# Designing a minibinder against a HotDog ACOT-type domain

The binder covers a surface of the target, a HotDog ACOT-type domain-containing protein, made up of an exposed β-strand edge, a neighbouring helix and the surrounding loops. All structures and binding effects described here are computed, not measured.

Target sequence: MYTARMNSPETPDTPPTTPDTPAPVQPAPRSSARMLELVFPKDLNGHGTAFGGFVLSMMDKAASMAAIRHCQGEVVTARMEAVDFHLPIRRGDAIALEAEVIHTGRTSMRVKVDVFRETLATGKQELATSGVFVFVAVDASGRPRPIVRG

Starting 70-residue binder: GRGPPMRLRFDDEGRIVEVELDIFDPDEPEESRARLREALAQLRELMKSDKPNVREWAAQFADFVEFLLQ

In silico complex, binder last:
């Protein structure tokens, strides 16, 4: 059973937080998602770079989370537009994915996805892959449904 | 009309540079699976390419398309 803080306890009655106190927890974004993923040897092709299919599946996952948050329900991937592979992702890199809904139609959502390769030792990030994923909101029978926010 | 379910562009060395996938039609949901199968068939043909980069990419993207088919 492990529940203790690793640092000195704070007094509960101190009004302002000190500079070393963690920032308040923020609610989940409503129309975006971020992921950080490691690249393991099984995800590398014979040239030592990440498989495009692995990268695309991670993009779909990140984009679907943004779309699910946005429409508050189930989605299906309808389309991938302009997915451009700018830089290889190499052995030892991590990938940082950022997905954001950039357009909402009646039943559809366009989600911009950027994939950065990250050198973990330094935190350096470089845009490696980008694209737009289109999702359709669906009901329990899998039929397209209108997106209502609010 | 509607274009093909998948369009790919490779550079001169056979490395992938652009992917478009157009699989879901809200008015005809049964055709979504047919479009995925057509894309998969195209990828399986690309797995016979004489360019190693094209073969490797096609094989991995085929795995992703199969995931979408469930």
């Amino acid at each position: 059973m492990y529940t203790a803080r690793m640092n000195s306890p704070e007094t509960p009655d101190t009004p302002p937080t000190t500079p070393d106190t963690p920032a308040p927890v923020q609610p989940a974004p409503r129309s975006s998602a971020r992921m950080l993923e490691l690249v393991f040897p099984k995800d590398l092709n014979g040239h030592g770079t990440a498989f495009g299919g692995f990268v695309l599946s991670m993009m779909d996952k990140a984009a679907s989370m943004a779309a699910i948050r946005h429409c508050q329900g189930e989605v299906v991937t309808a389309r991938m537009e302009a997915v451009d592979f700018h830089l290889p992702i190499r052995r030892g890199d991590a990938i940082a994915l950022e997905a954001e809904v950039i357009h909402t139609g009646r039943t559809s959502m366009r989600v911009k996805v950027d994939v950065f390769r990250e050198t973990l030792a330094t935190g350096k990030q470089e845009l490696a892959t980008s694209g737009v994923f289109v999702f359709v909101a669906v009901d329990a029978s899998g039929r397209p449904r209108p997106i209502v926010r609010g | 009309g509607r274009g093909p379910p998948m369009r790919l562009r490779f550079d001169d060395e056979g490395r992938i540079v652009e992917v478009e996938l157009d699989i879901f039609d809200p008015d005809e949901p049964e055709e979504s699976r047919a479009r995925l199968r057509e894309a998969l068939a195209q990828l399986r043909e690309l797995m016979k390419s004489d360019k190693p980069n094209v073969r490797e990419w096609a094989a991995q993207f085929a795995d992703f398309v199969e995931f979408l088919l469930q």

The binder's second strand and the following loop form backbone hydrogen bonds with target Ala78, Met80, Val83 and Phe85. That loop also lies over target Val76, Val136 and Pro144, while the binder's second helix rests against the target helix around Leu56.

Each mutant is made from, and compared with, the best design so far, called the incumbent. Residues belong to the binder unless labelled as the target's.

## Mutant 1

Val17→Leu, Glu18→Lys and Val19→Leu alter the pairing strand. Val17 bonds through its backbone to target Phe85, Val19 contacts that same residue, and Glu18 sits near the like-charged target Asp84.

The mutant is a better predicted binder and becomes the incumbent. Lys18 forms a salt bridge with target Asp84 and Leu19 reaches target Leu56, although Asp22 loses its bridge to target Arg79. Relief of repulsion and added hydrophobic reach may both help.

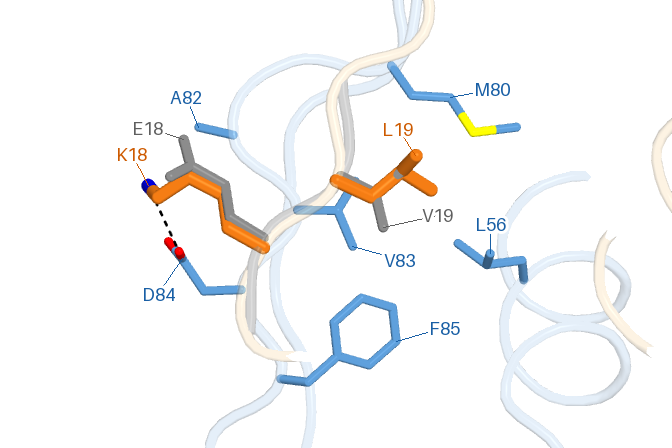
Val19→Leu and Glu18→Lys, with old side chains gray, new ones orange and target residues, including Leu56, Asp84 and Phe85, blue. The close-ups each come from a single predicted structure, whose polar contacts are dashed; only those that persist from model to model count as bonds in the text.

## Mutant 2

Leu19→Val, Asp22→Ile and Glu56→Trp replace residues touching target Leu56, Arg79 and Asn45, respectively.

This is a far poorer predicted binder. Val19 trades target Leu56 for Phe85, and Ile22 only grazes target Arg79. Trp56 adds target Phe51, but Asn53 and Phe64 on the same helix lose contacts, perhaps because the bulky ring shifts it.

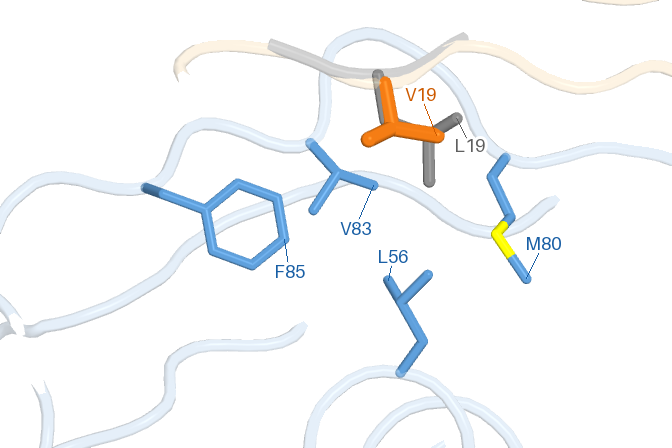
Leu19→Val beside target Leu56, Met80, Val83 and Phe85.

## Mutant 3

The mutations are Leu21→Tyr, Asn53→Leu and Phe61→Ile. Leu21 lies against target Met80, Asn53 hydrogen-bonds to target His47, and Phe61 contacts target Leu56.

Predicted binding is about unchanged, so the incumbent stays. Tyr21 keeps its partner, Leu53 rests against target His47, and Ile61 makes only marginal contact. Ile23 and Pro26 gain packing while Phe24 loses it, so the changes may cancel.

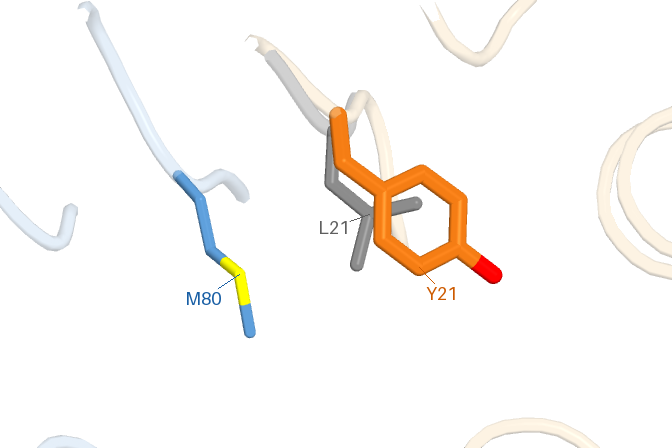
Leu21→Tyr beside target Met80.

## Mutant 4

Leu17→Tyr comes with Ala39→Asp and Trp57→Asn. Leu17 pairs with target Phe85, Ala39 has no persistent partner, and Trp57 covers target Gly52.

The result is a comparable predicted binder and is not kept. Tyr17 retains the backbone bond, while Asp39 and Asn57 make no lasting contact. Salt bridges from Glu20 and Asp22 to target Arg79 may offset lost packing.

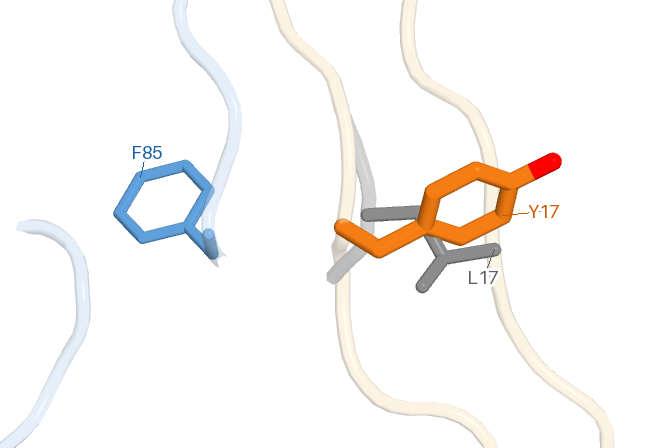
Leu17→Tyr beside target Phe85.

## Mutant 5

Lys18→Thr, Gln42→Arg and Phe64→Trp change, in turn, the partner of target Asp84, a residue outside the interface, and a ring against target Ser57, Asp60 and Met80.

Together they give a poorer predicted binder. Thr18 loses the salt bridge, Arg42 remains unengaged, and Trp64 keeps the same partners. Either the strand change or crowding by the larger ring could be responsible.

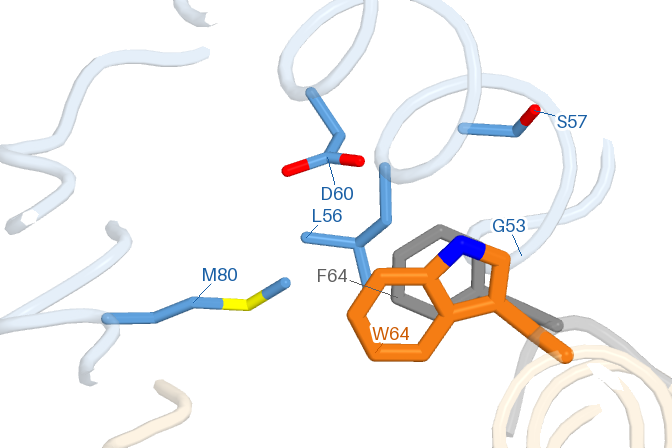
Phe64→Trp near target Leu56, Ser57, Asp60 and Met80.

## Mutant 6

Ile16→Met, Ile23→Leu and Pro26→Trp fall in the loops flanking the strand, where the old residues contact target Phe85, Ala78 and Pro144, respectively.

The mutant is a far poorer predicted binder. It cannot be placed reliably on the target, so its contacts offer no explanation. Proline restricts backbone motion, and losing it may loosen the loop.

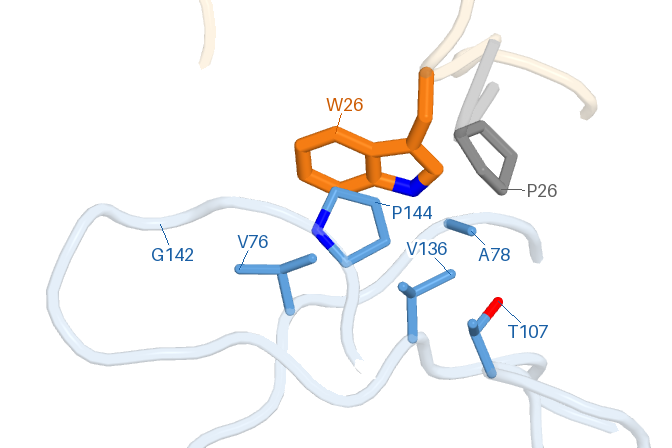
Pro26→Trp with target residues including Val76, Val136 and Pro144.

## Mutant 7

Leu17→Val, Lys18→Ser and Asp22→Glu affect the backbone partner of target Phe85, the salt bridge to target Asp84, and a contact with target Arg79.

A better predicted binder results and takes over as incumbent. Val17 and Glu22 keep their predecessors' contacts, while Ser18 only skims the target strand, so that salt bridge is dispensable. Ile23 shifts its packing from target Ala78 to Met80, and Pro26 gains target Val136. The loop may sit better, although Leu21 and Phe24 lose some packing.

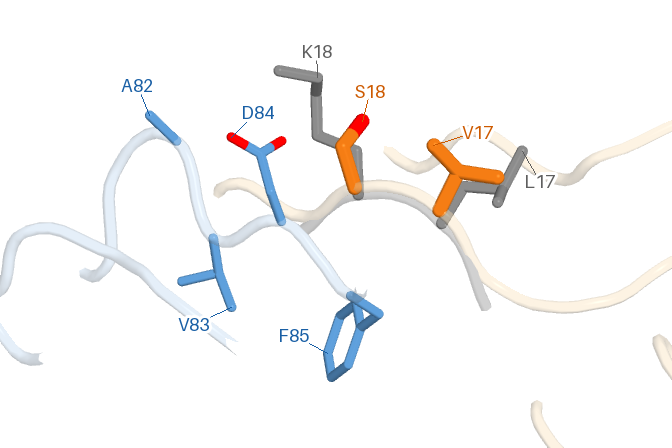
Leu17→Val and Lys18→Ser opposite target Ala82 through Phe85.

## Mutant 8

Ser18→Lys, Phe24→Trp and Asn53→Leu are combined. Phe24 contacts target Val76 and bonds to the backbone of target Ala78, while Ser18 and Asn53 merely brush the target.

The mutant is neither a better nor a poorer predicted binder, and the incumbent stands. Lys18 bridges to target Asp84, Leu53 meets target His47, and Trp24 preserves the old contacts. The additions may be too exposed to water to contribute much.

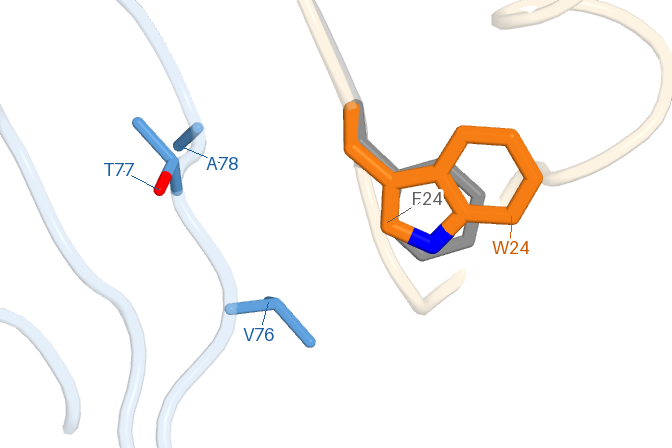
Phe24→Trp beside target Val76, Thr77 and Ala78.

## Mutant 9

Val17→Tyr and Leu21→Trp enlarge the backbone partners of target Phe85 and Met80, while Phe61→Met replaces a ring touching target Leu56.

This combination is a far poorer predicted binder. The contacts do not show why: those interactions persist, Trp21 adds packing against target Met80, and Glu22 bridges to target Arg79. Strain from the extra bulk is one possibility.

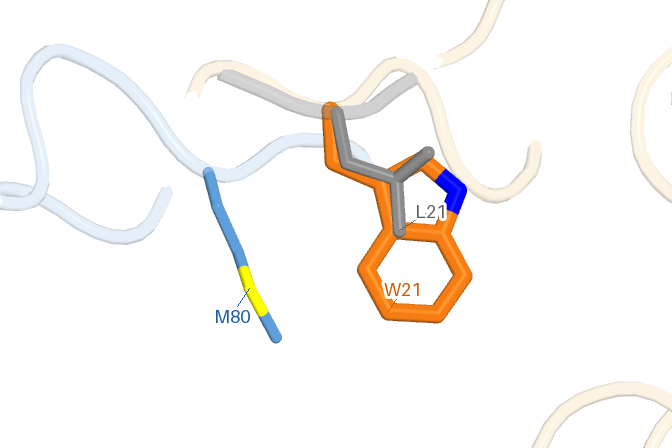
Leu21→Trp beside target Met80.

## Mutant 10

Here the mutations are Glu20→Leu, Glu56→Asp and Phe64→Val. Glu20 grazes the target strand, Glu56 contacts target Asn45 and hydrogen-bonds to target Gly46 and His47, and Phe64 lies against target Met80.

They yield a far poorer predicted binder. Leu20 meets target Glu81, but Asp56 and Val64 both lose steady contact. The shorter side chains probably leave the helix less well anchored.

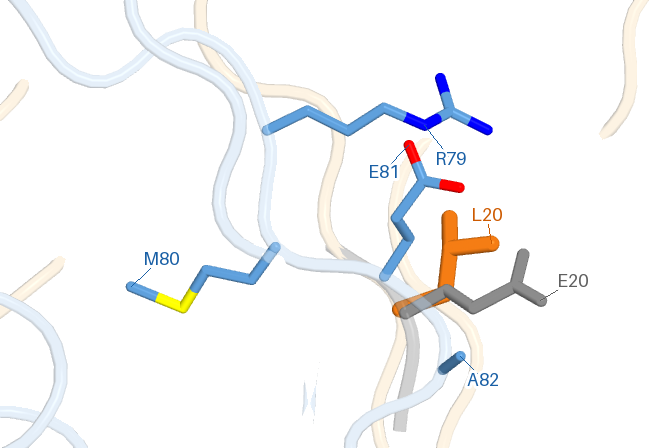
Glu20→Leu opposite target Arg79 through Ala82.

## Mutant 11

Glu20→Tyr, Asp27→Tyr and Glu56→Thr remove negative charges. Glu20 is scarcely engaged, Asp27 bridges to target Arg143 and touches target Pro144, and Glu56 holds the target's Asn45–His47 loop.

As a predicted binder, the mutant roughly ties the incumbent, which stays. Tyr20 lies across target Arg79 and Glu81, Tyr27 exchanges the bridge for a hydrogen bond to target Arg106, and Thr56 disengages. Either the tyrosines compensate, or Glu56's contacts matter little, which would point toward positions 64 or 20 in mutant 10.

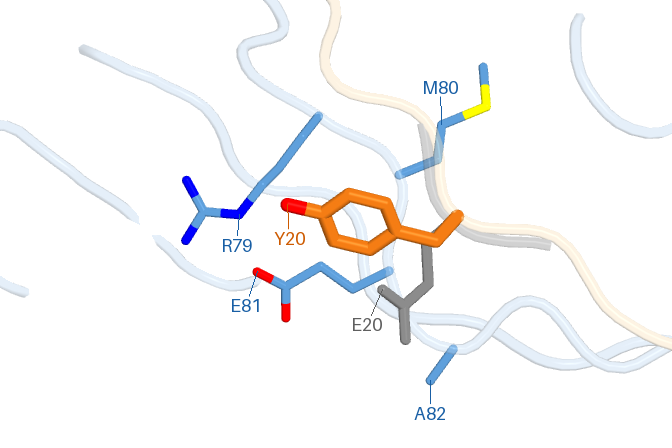
Glu20→Tyr opposite target Arg79 through Ala82.

## Mutant 12

Asn53→Tyr alone enlarges a helix residue in faint contact with target His47.

The mutant is an essentially equivalent predicted binder and is set aside. Tyr53 settles against the histidine, as leucine does, suggesting that packing there adds little.

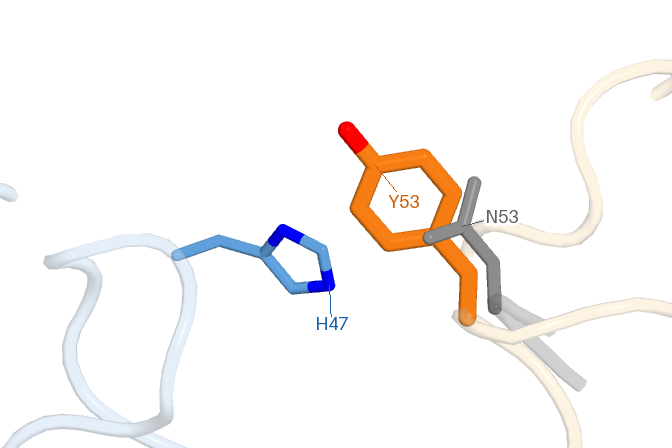
Asn53→Tyr beside target His47.

## Mutant 13

Gly3→Ile, Ser18→Thr and Leu19→Val change a residue outside the interface, one skimming the target strand, and one reaching target Leu56.

The outcome is a poorer predicted binder. Ile3 stays unengaged, Thr18 hydrogen-bonds to target Asp84, and Val19 again exchanges target Leu56 for Phe85. With mutants 1 and 2, this suggests that leucine's reach matters, though none isolates it.

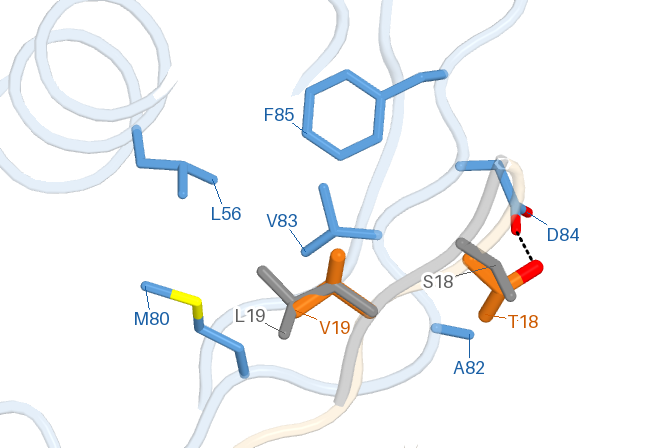
Leu19→Val and Ser18→Thr near target Leu56, Asp84 and Phe85.

## Mutant 14

Phe67→Gln replaces an aromatic residue on the second helix that has no lasting target contact.

This single mutation makes a better predicted binder, the new incumbent. Gln67 makes no lasting contact either, so contacts cannot explain the gain. A polar, helix-friendly residue may suit the binder's own fold.

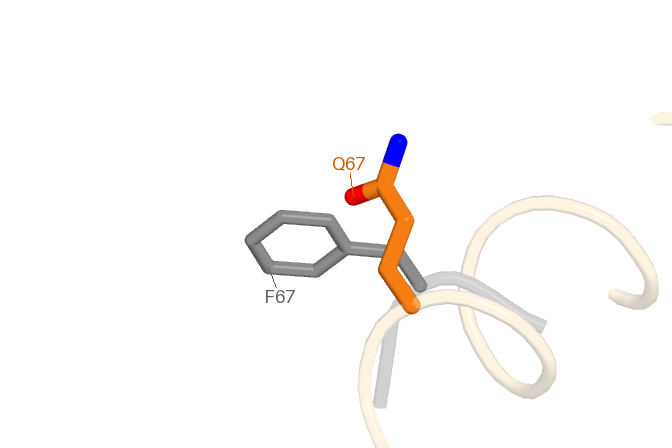
Phe67→Gln, with no target residue near enough to draw.

## Mutant 15

Val17→Leu, Ser18→Lys and Glu20→Leu lie along the strand, where Val17 pairs with target Phe85 and the others make only glancing contact.

The mutant is a poorer predicted binder. Leu17 keeps the pairing, Lys18 bridges to target Asp84, and Leu20 meets target Glu81. However, Glu22, Pro26 and Asp27 lose packing against target Arg79, Val76 and Pro144, respectively, which may outweigh those gains.

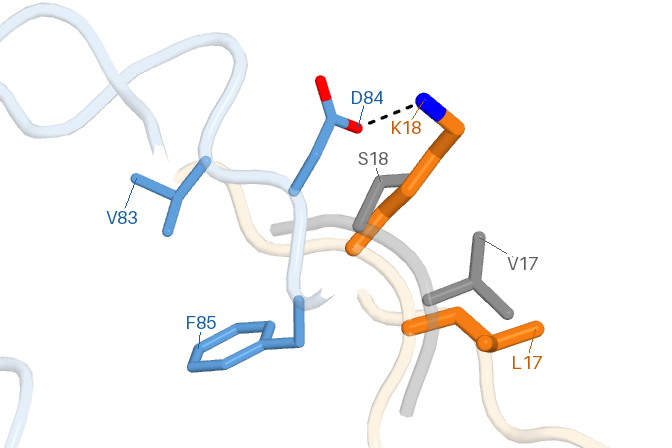
Val17→Leu and Ser18→Lys opposite target Val83, Asp84 and Phe85.

## Mutant 16

Val17→Tyr and Ser18→Thr, opposite target Phe85 and Asp84, accompany Pro26→Ile. The proline nestles among target Val76, Val136 and Pro144.

What emerges is a far poorer predicted binder. Tyr17 stays paired and Thr18 hydrogen-bonds to target Asp84, but Ile26 retains only target Pro144, and Glu22 and Asp27 lose packing. Hydrophobicity alone seems unable to replace proline's shape.

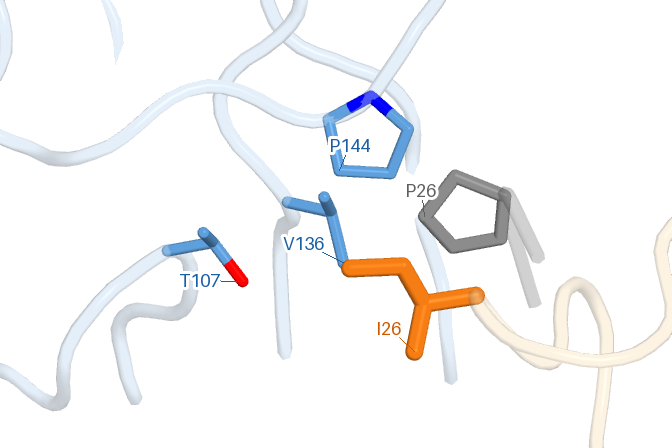
Pro26→Ile near target Thr107, Val136 and Pro144, with the old binder overlaid on the new pose.

## Mutant 17

Ser18→Leu, Leu21→Val and Pro26→Trp change the lightly engaged serine, the backbone partner of target Met80, and the proline against target Val76, Val136 and Pro144.

This is a far poorer predicted binder. Leu18 meets target Ala82, Val21 contacts target Met80, and Trp26 adds target Gly142 and Arg143. Nearby Phe24 and Asp27 lose packing, however, hinting that the large ring distorts the loop.

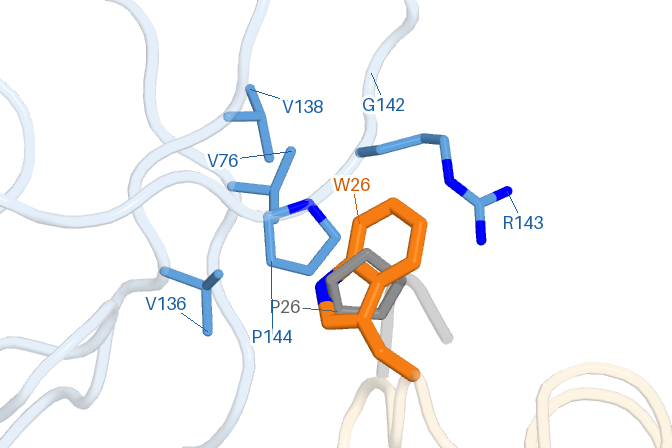
Pro26→Trp near target Val76, Val136, Gly142, Arg143 and Pro144.

## What this target wants

The best design is mutant 14, a far better predicted binder than the start, with a confidently modelled interface. It carries Glu18→Ser, Val19→Leu, Asp22→Glu and Phe67→Gln.

Final sequence: GRGPPMRLRFDDEGRIVSLELEIFDPDEPEESRARLREALAQLRELMKSDKPNVREWAAQFADFVEQLLQ

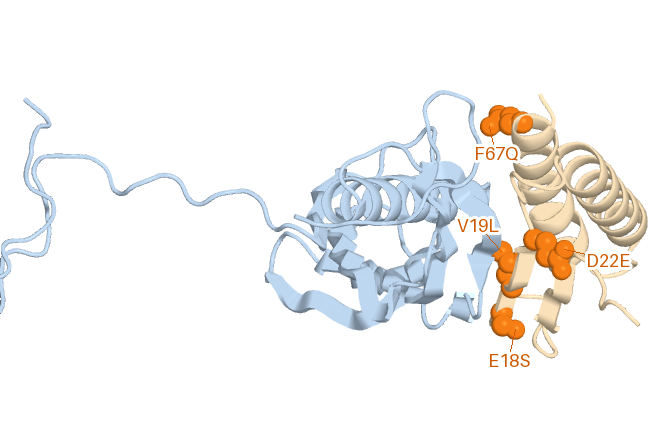
The final complex, with the target pale blue, the binder pale orange and side chains that differ from the start as orange spheres.

Most mutations come in groups, so preferences at single positions are inferences. The predictions favor a binder that extends the target's sheet, with the backbones of residues 17, 19, 21, 23 and 24 bonded along target Ala78–Phe85. Hydrophobic side chains support that pairing: Ile16 against target Phe85, and Leu19, Ile23, Phe61 and Phe64 around target Leu56 and Met80. In the loop, they favor an aromatic residue at 24 and a compact, rigid proline at 26, over target Val76, Val136 and Pro144.

At the polar margins, the predictions favor a small serine at 18 and an acidic residue at 22, beside target Arg79. Outside the interface, they favor glutamine over phenylalanine at 67.

The changes to avoid, seen only in poorer predicted binders, include replacing Pro26 or Phe64, shortening Leu19 to valine, and placing threonine at 18, leucine at 20, or tryptophan or valine at 21. Extra contacts with target Asp84 or His47 bring no consistent predicted gain, so preserving the fit of strand, loop and helix appears to matter more than adding interactions at their edges.